# Fitting a helical minibinder to a RelE/StbE toxin

A lone glutamate stood out at this site, an acidic residue on a surface otherwise made of basic, polar and hydrophobic side chains. It belonged to the target, a type II toxin-antitoxin system mRNA interferase toxin of the RelE/StbE family from Candidatus Woykebacteria. The binder was a helical miniprotein of 90 residues.

Target sequence: MKIKEIAYTPTFKKAFQKLPKKIQLEAVNKEKIFRQDAFASELRTHKLKGKFKDYYSFSLAYSYRVVFRFLKQNQVLFVDCGDHSVYG

Starting binder: MNDEVSQEVLKQNIEAIKKEDPEEALRLLEWINILATGNPEIAGKNKVAKKGIKKLEKAAKELKDKKLRKKVLKQLKKIKKKLKKLAKAA

All structures and binding effects described here were predicted by a model, and none is an experimental result.

At the start, the binder's first helix laid Val5, Glu8 and Val9 against target Lys21, Gln24, Leu25 and Val28. Its second helix brought Arg27 and Trp31 to the glutamate, Glu31, and placed Ile34 and Leu35 against target Phe16. Each round made an edit to the best design so far, called the incumbent, and compared the two.

## Round 1: p.Asn46His

Replacing binder Asn46 with histidine was predicted to be neutral. Neither side chain made a lasting contact with the target from this loop position, so the imidazole ring had no evident partner. Binder Asn39 came to rest against target Gln17, without any net benefit. The starting design remained the incumbent.

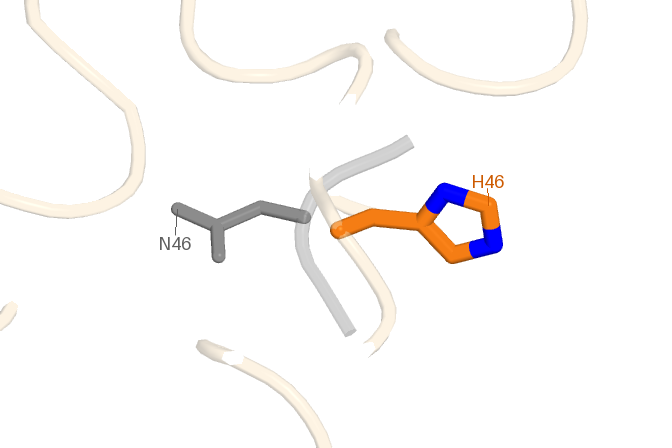
The p.Asn46His edit, with the old side chain in gray and the new in orange; target residues, blue in these close-ups, are too distant to appear. Throughout, dashed lines are the polar contacts of just the one model drawn; the discussion ignores those that don't recur across predictions.

## Round 2: p.Glu30Ala

With alanine in place of Glu30, the binder was about as likely to bind as before, by the model. The glutamate, in the second helix, had leaned on target Tyr8, a strand residue that the alanine only grazed. That packing apparently contributed little. The edit was not kept.

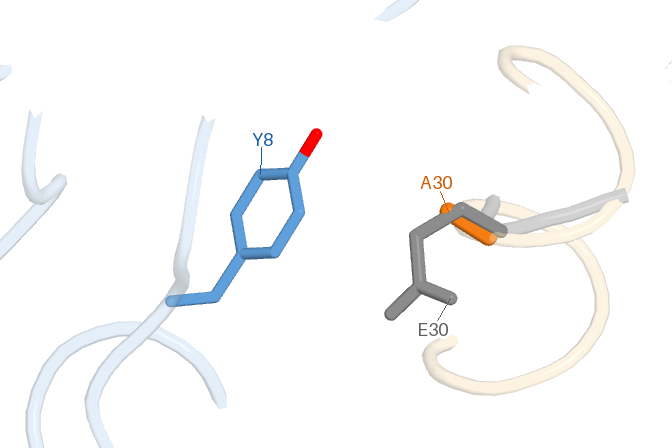
The p.Glu30Ala edit beside target Tyr8.

## Round 3: p.Glu30Asp

Aspartate at the same position was predicted to be tolerated. Although shorter by a methylene group, it kept both the negative charge and the contact with target Tyr8. Preserving these features did no better than trimming them away, and Glu30 stayed.

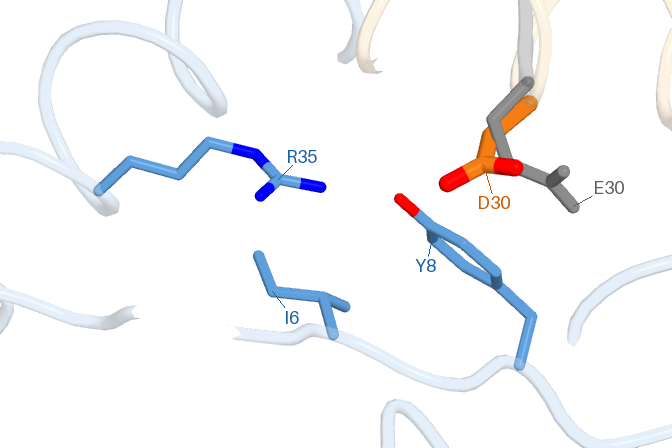
The p.Glu30Asp edit with target Ile6, Tyr8 and Arg35.

## Round 4: p.Val5Ala

Shortening Val5 to alanine, in the first helix, gave a design level with the incumbent by the score. Valine had packed against target Lys21 and Gln24, whereas alanine merely brushed these residues and Leu25. Elsewhere, binder Trp31 picked up a contact with target Tyr8. Either the valine's packing was of modest value or the new contact offset its loss. The incumbent stood.

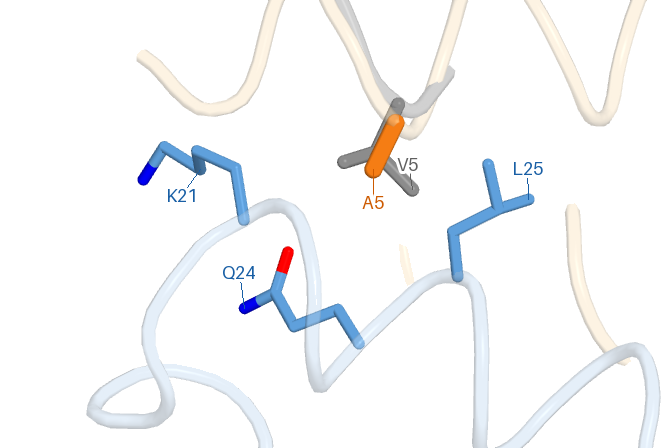
The p.Val5Ala edit facing target Lys21, Gln24 and Leu25.

## Round 5: p.Trp31Phe

The exchange of Trp31 for phenylalanine was predicted to be damaging. From the second helix, tryptophan had spanned target Phe12, Phe16, Ala27, Val28 and Glu31, and had donated a hydrogen bond to Glu31. Phenylalanine still met Phe16, Val28 and Glu31, but lost Phe12, Ala27 and the hydrogen bond.

An indole offers a broad nonpolar face with an NH on its edge, a good match for a hydrophobic patch bordered by a carboxylate. The phenyl ring is smaller and has no such donor. Both differences probably mattered, though this edit could not separate them. Trp31 was retained.

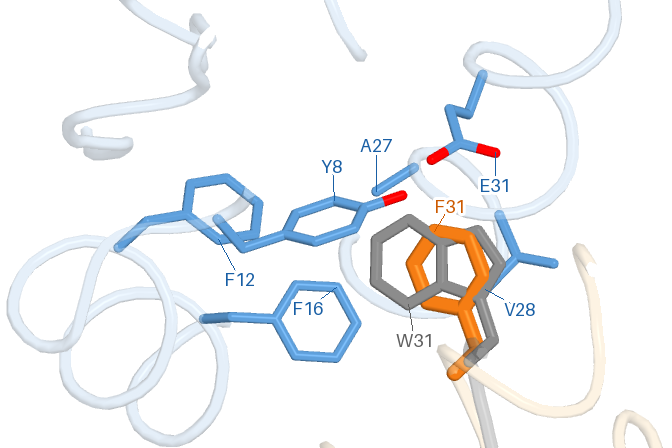
The p.Trp31Phe edit among target Tyr8, Phe12, Phe16, Ala27, Val28 and Glu31.

## Round 6: p.Arg27Ile

Isoleucine in place of Arg27 made the binder far less likely to bind, by the model. The arginine, a helical turn from Trp31, had formed a salt bridge with target Glu31 and a hydrogen bond to the backbone of Val28, while lying against Glu31, Lys32 and Arg35. The model could not place the edited binder reliably, so no new contacts could be assigned. A short, branched hydrocarbon can supply neither polar interaction, which plausibly explained the loss. The edit was discarded.

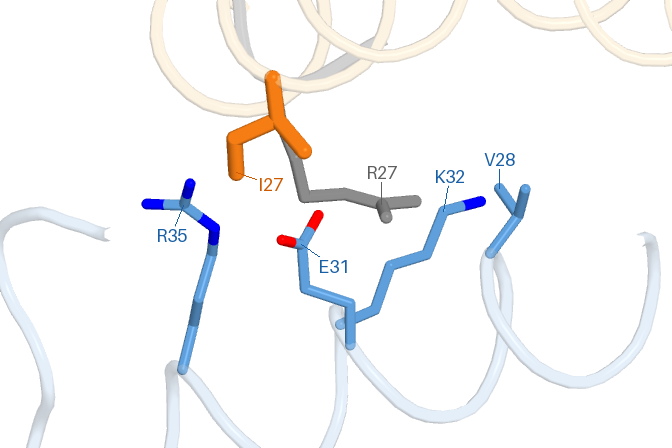
The p.Arg27Ile edit with target Val28, Glu31, Lys32 and Arg35.

## Round 7: p.Glu30Gly

Glycine at binder position 30 left the predicted binding essentially unchanged. The glutamate's contact with target Tyr8 disappeared and nothing took its place. Glycine also tends to destabilize helices, yet no penalty emerged. Together with alanine and aspartate, it suggested that this side chain was dispensable. The incumbent kept Glu30.

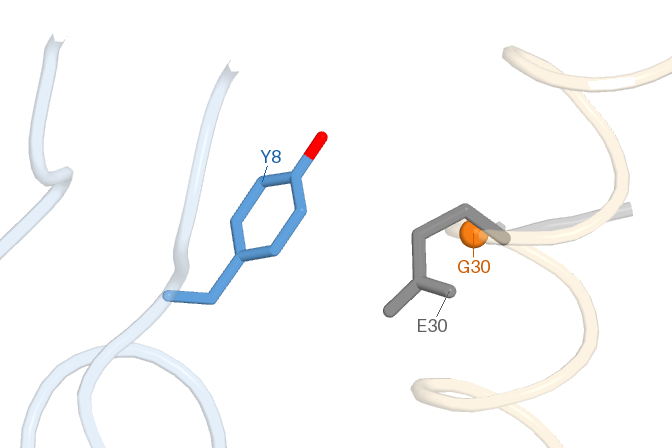
The p.Glu30Gly edit next to target Tyr8.

## Round 8: p.Asn2Ser

Changing Asn2 to serine made no appreciable difference by the score. In the loop at the binder's amino terminus, asparagine had skimmed target Lys21 and Gln24, and serine skimmed only Lys21. Exchanging small polar residues at so loose an edge probably put little at stake. The edit was not adopted.

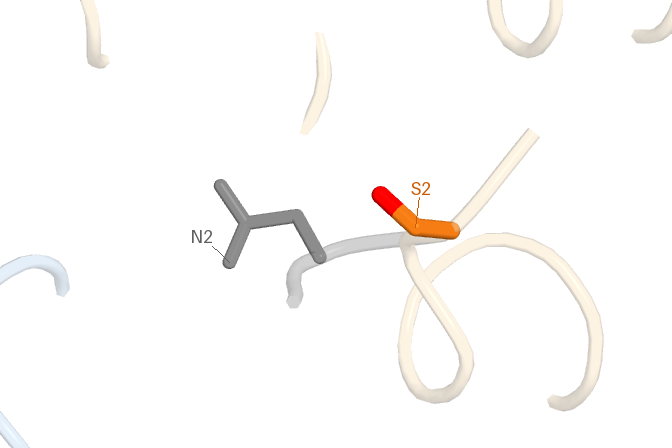
The p.Asn2Ser edit, with the old binder superposed on the new pose and no target residue near enough to show.

## Round 9: p.Gln12Arg

Substituting arginine for Gln12 was predicted to be advantageous. The glutamine, in the first helix, had only just reached target Asn29, whereas arginine formed a hydrogen bond with it. Arginine is longer and ends in a guanidinium group rich in donors, so it likely closed a gap that glutamine could not comfortably span. The design carrying Arg12 became the incumbent.

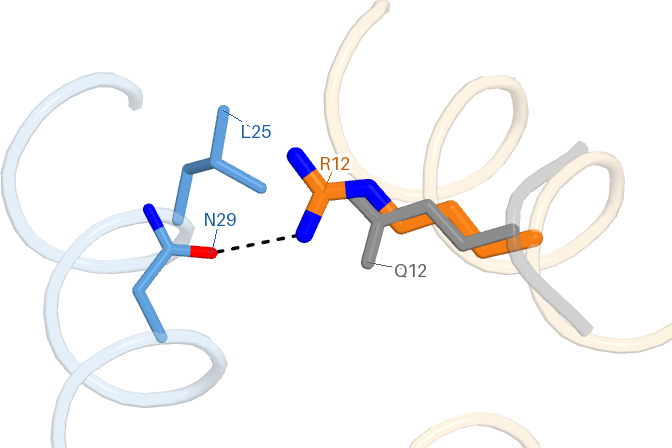
The p.Gln12Arg edit near target Leu25 and Asn29.

## Round 10: p.Arg27Lys

A design with lysine at position 27 was far inferior to the incumbent by the score. Lysine still lay against target Glu31 and Arg35, but it hydrogen-bonded to Tyr8 and gave up the salt bridge with Glu31, the bond to the Val28 backbone and the packing on Lys32. A new salt bridge between binder Glu24 and target Arg35 did not make up the difference.

Positive charge alone was evidently insufficient. A flat guanidinium can engage a carboxylate and a backbone carbonyl at once, an arrangement that lysine's compact amino group seemed unable to reproduce here. Arg27 stayed.

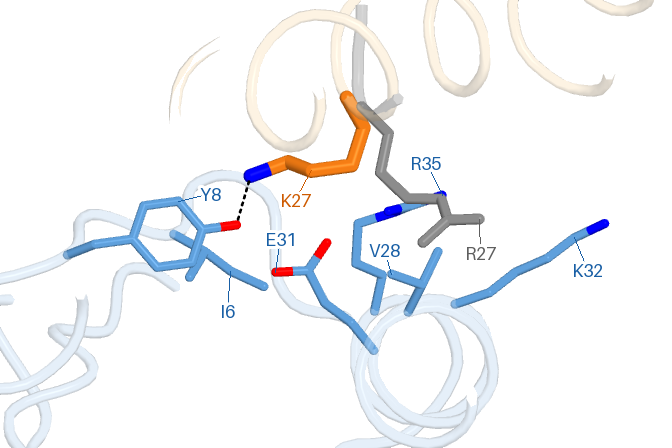
The p.Arg27Lys edit amid target Ile6, Tyr8, Val28, Glu31, Lys32 and Arg35.

## Round 11: p.Glu23Gln

Converting Glu23 to glutamine was predicted to be tolerated. This second-helix residue had formed a salt bridge with target Lys2 in the starting design, but in the incumbent the two scarcely met. Glutamine made no persistent contact. An ion pair that had already faded was presumably cheap to lose, and the incumbent was unchanged.

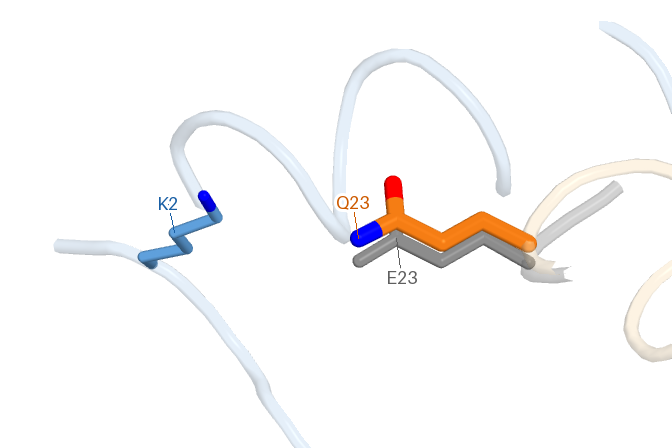
The p.Glu23Gln edit and target Lys2.

## Round 12: p.Asn39Ser

Serine in place of Asn39 left the binder neither more nor less likely to bind, by the model. The loop asparagine had lightly touched target Gln17, and the shorter serine lost that touch. This agreed with round 1, where closer contact between the same pair had brought no gain. The edit was set aside.

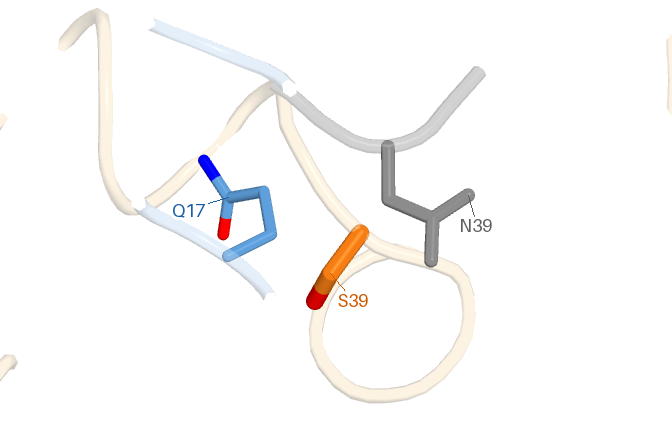
The p.Asn39Ser edit and target Gln17.

## Round 13: p.Arg27Gln

Glutamine at position 27 was predicted to be severely damaging. Of the arginine's contacts, it kept only the packing against target Arg35. The losses also spread along the second helix: binder Glu24 parted from target Lys32, Trp31 from Phe12, and Ile34 from Lys13. A shorter, neutral amide could not replace the bonds to Glu31 and Val28, and the wider loosening suggested that arginine had helped to seat the whole helix. The edit was rejected.

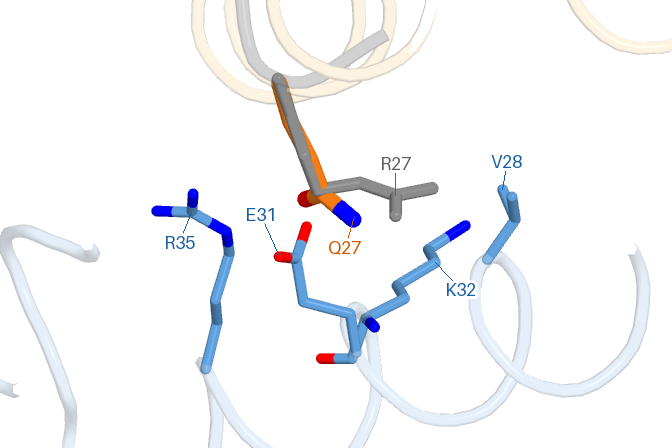
The p.Arg27Gln edit opposite target Val28, Glu31, Lys32 and Arg35.

## Round 14: p.Ser6Phe

Replacing Ser6 with phenylalanine produced a design superior by the score. Neither residue made a sustained contact with the target from this position in the first helix, so direct packing did not explain the gain. Nearby, binder Glu4 newly lay against target Lys21 and formed a salt bridge with it. The bulky ring may have altered how the start of the helix sat, but that link was conjecture. Phe6 joined Arg12 in the new incumbent.

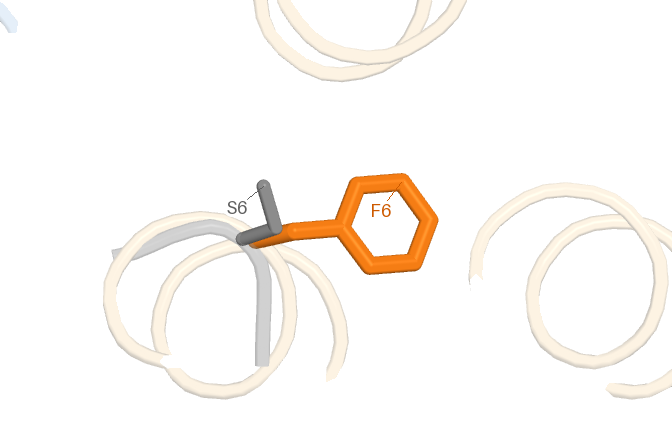
The p.Ser6Phe edit, with no target residue close enough to be drawn.

## Round 15: p.Lys84Glu

Reversing the charge at Lys84, in the fourth helix, was predicted to be neutral. Neither lysine nor glutamate engaged the target. The close approach of like charges between binder Arg27 and target Arg35 was no longer seen, but no advantage followed. An added negative charge away from the interface seemed to do little, even with a basic partner. Lys84 was kept.

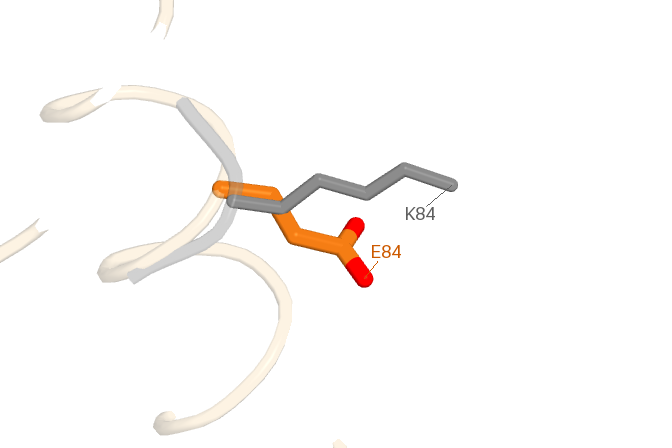
The p.Lys84Glu edit, too far from the target for any of its residues to appear.

## Round 16: p.Arg27Glu

With glutamate at position 27, the binder was less likely to bind, by the model. The new side chain packed against target Arg35 and formed a salt bridge with it, but it also brought a negative charge close to Glu31. The arginine's bonds to Glu31 and the Val28 backbone were gone, as was the packing of binder Glu24 on target Lys32.

The penalty was plain, though milder than the large ones seen with isoleucine, lysine and glutamine against earlier incumbents. Pairing with Arg35 may have offered partial compensation. The incumbent retained Arg27.

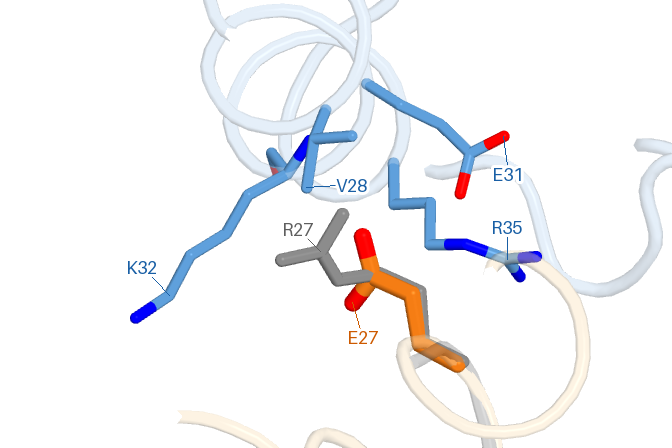
The p.Arg27Glu edit with target Val28, Glu31, Lys32 and Arg35.

## Round 17: p.Glu23Lys

Lysine in place of Glu23 was on a par with the incumbent by the score. By this stage the glutamate had no stable target contact, and lysine put a positive charge near target Lys2. Flexible side chains at the rim of an interface are usually well screened by water, which may explain why the repulsion carried no visible cost. The edit was not carried forward.

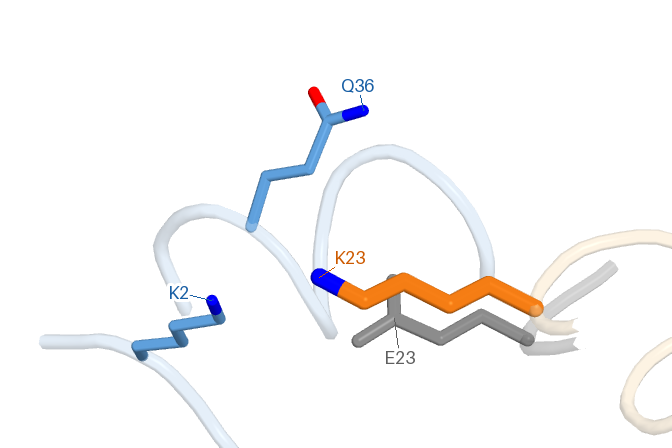
The p.Glu23Lys edit near target Lys2 and Gln36.

## The final design

The best design overall came from round 14 and carried p.Ser6Phe and p.Gln12Arg. It was superior to the starting binder by the score, and its interface was predicted with confidence.

Final binder: MNDEVFQEVLKRNIEAIKKEDPEEALRLLEWINILATGNPEIAGKNKVAKKGIKKLEKAAKELKDKKLRKKVLKQLKKIKKKLKKLAKAA

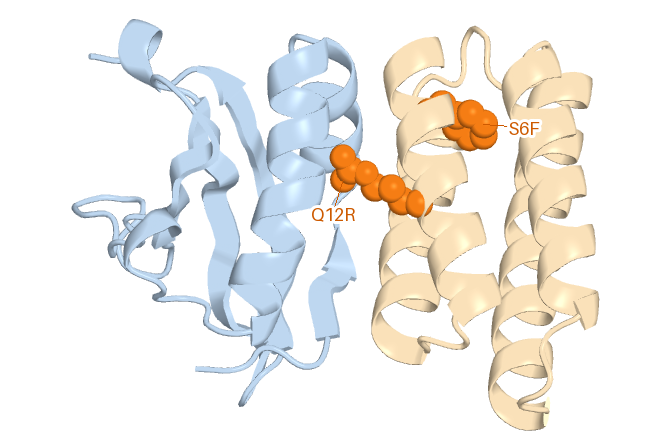
The whole final complex, with the target in pale blue, the binder in pale orange and the side chains that differ from the start as orange spheres.

## What the target wanted from a binder

The predictions favored a second helix anchored around target Glu31. Binder position 27 called for arginine, which paired with that glutamate and reached the Val28 backbone despite the nearby positive charge of Arg35. Position 31 called for tryptophan, which covered the hydrophobic patch at target Phe12, Phe16, Ala27 and Val28 while bonding to the same glutamate. Binder Ile34 and Leu35 added nonpolar packing on Phe16, and the Ile34 backbone bonded to target Gln17, although neither position was tested.

In the first helix, the model favored a long hydrogen-bond donor, arginine, at position 12 to reach target Asn29. It also preferred phenylalanine to serine at position 6, apparently for indirect reasons. The edits tried at binder positions 2, 5, 23, 30, 39, 46 and 84 made little predicted difference.

The changes to avoid, by these predictions, were shrinking Trp31 to phenylalanine and replacing Arg27, even with a residue as similar as lysine. At the center of this site, shape and the placement of hydrogen-bond donors appeared to matter more than simply preserving charge or aromatic character.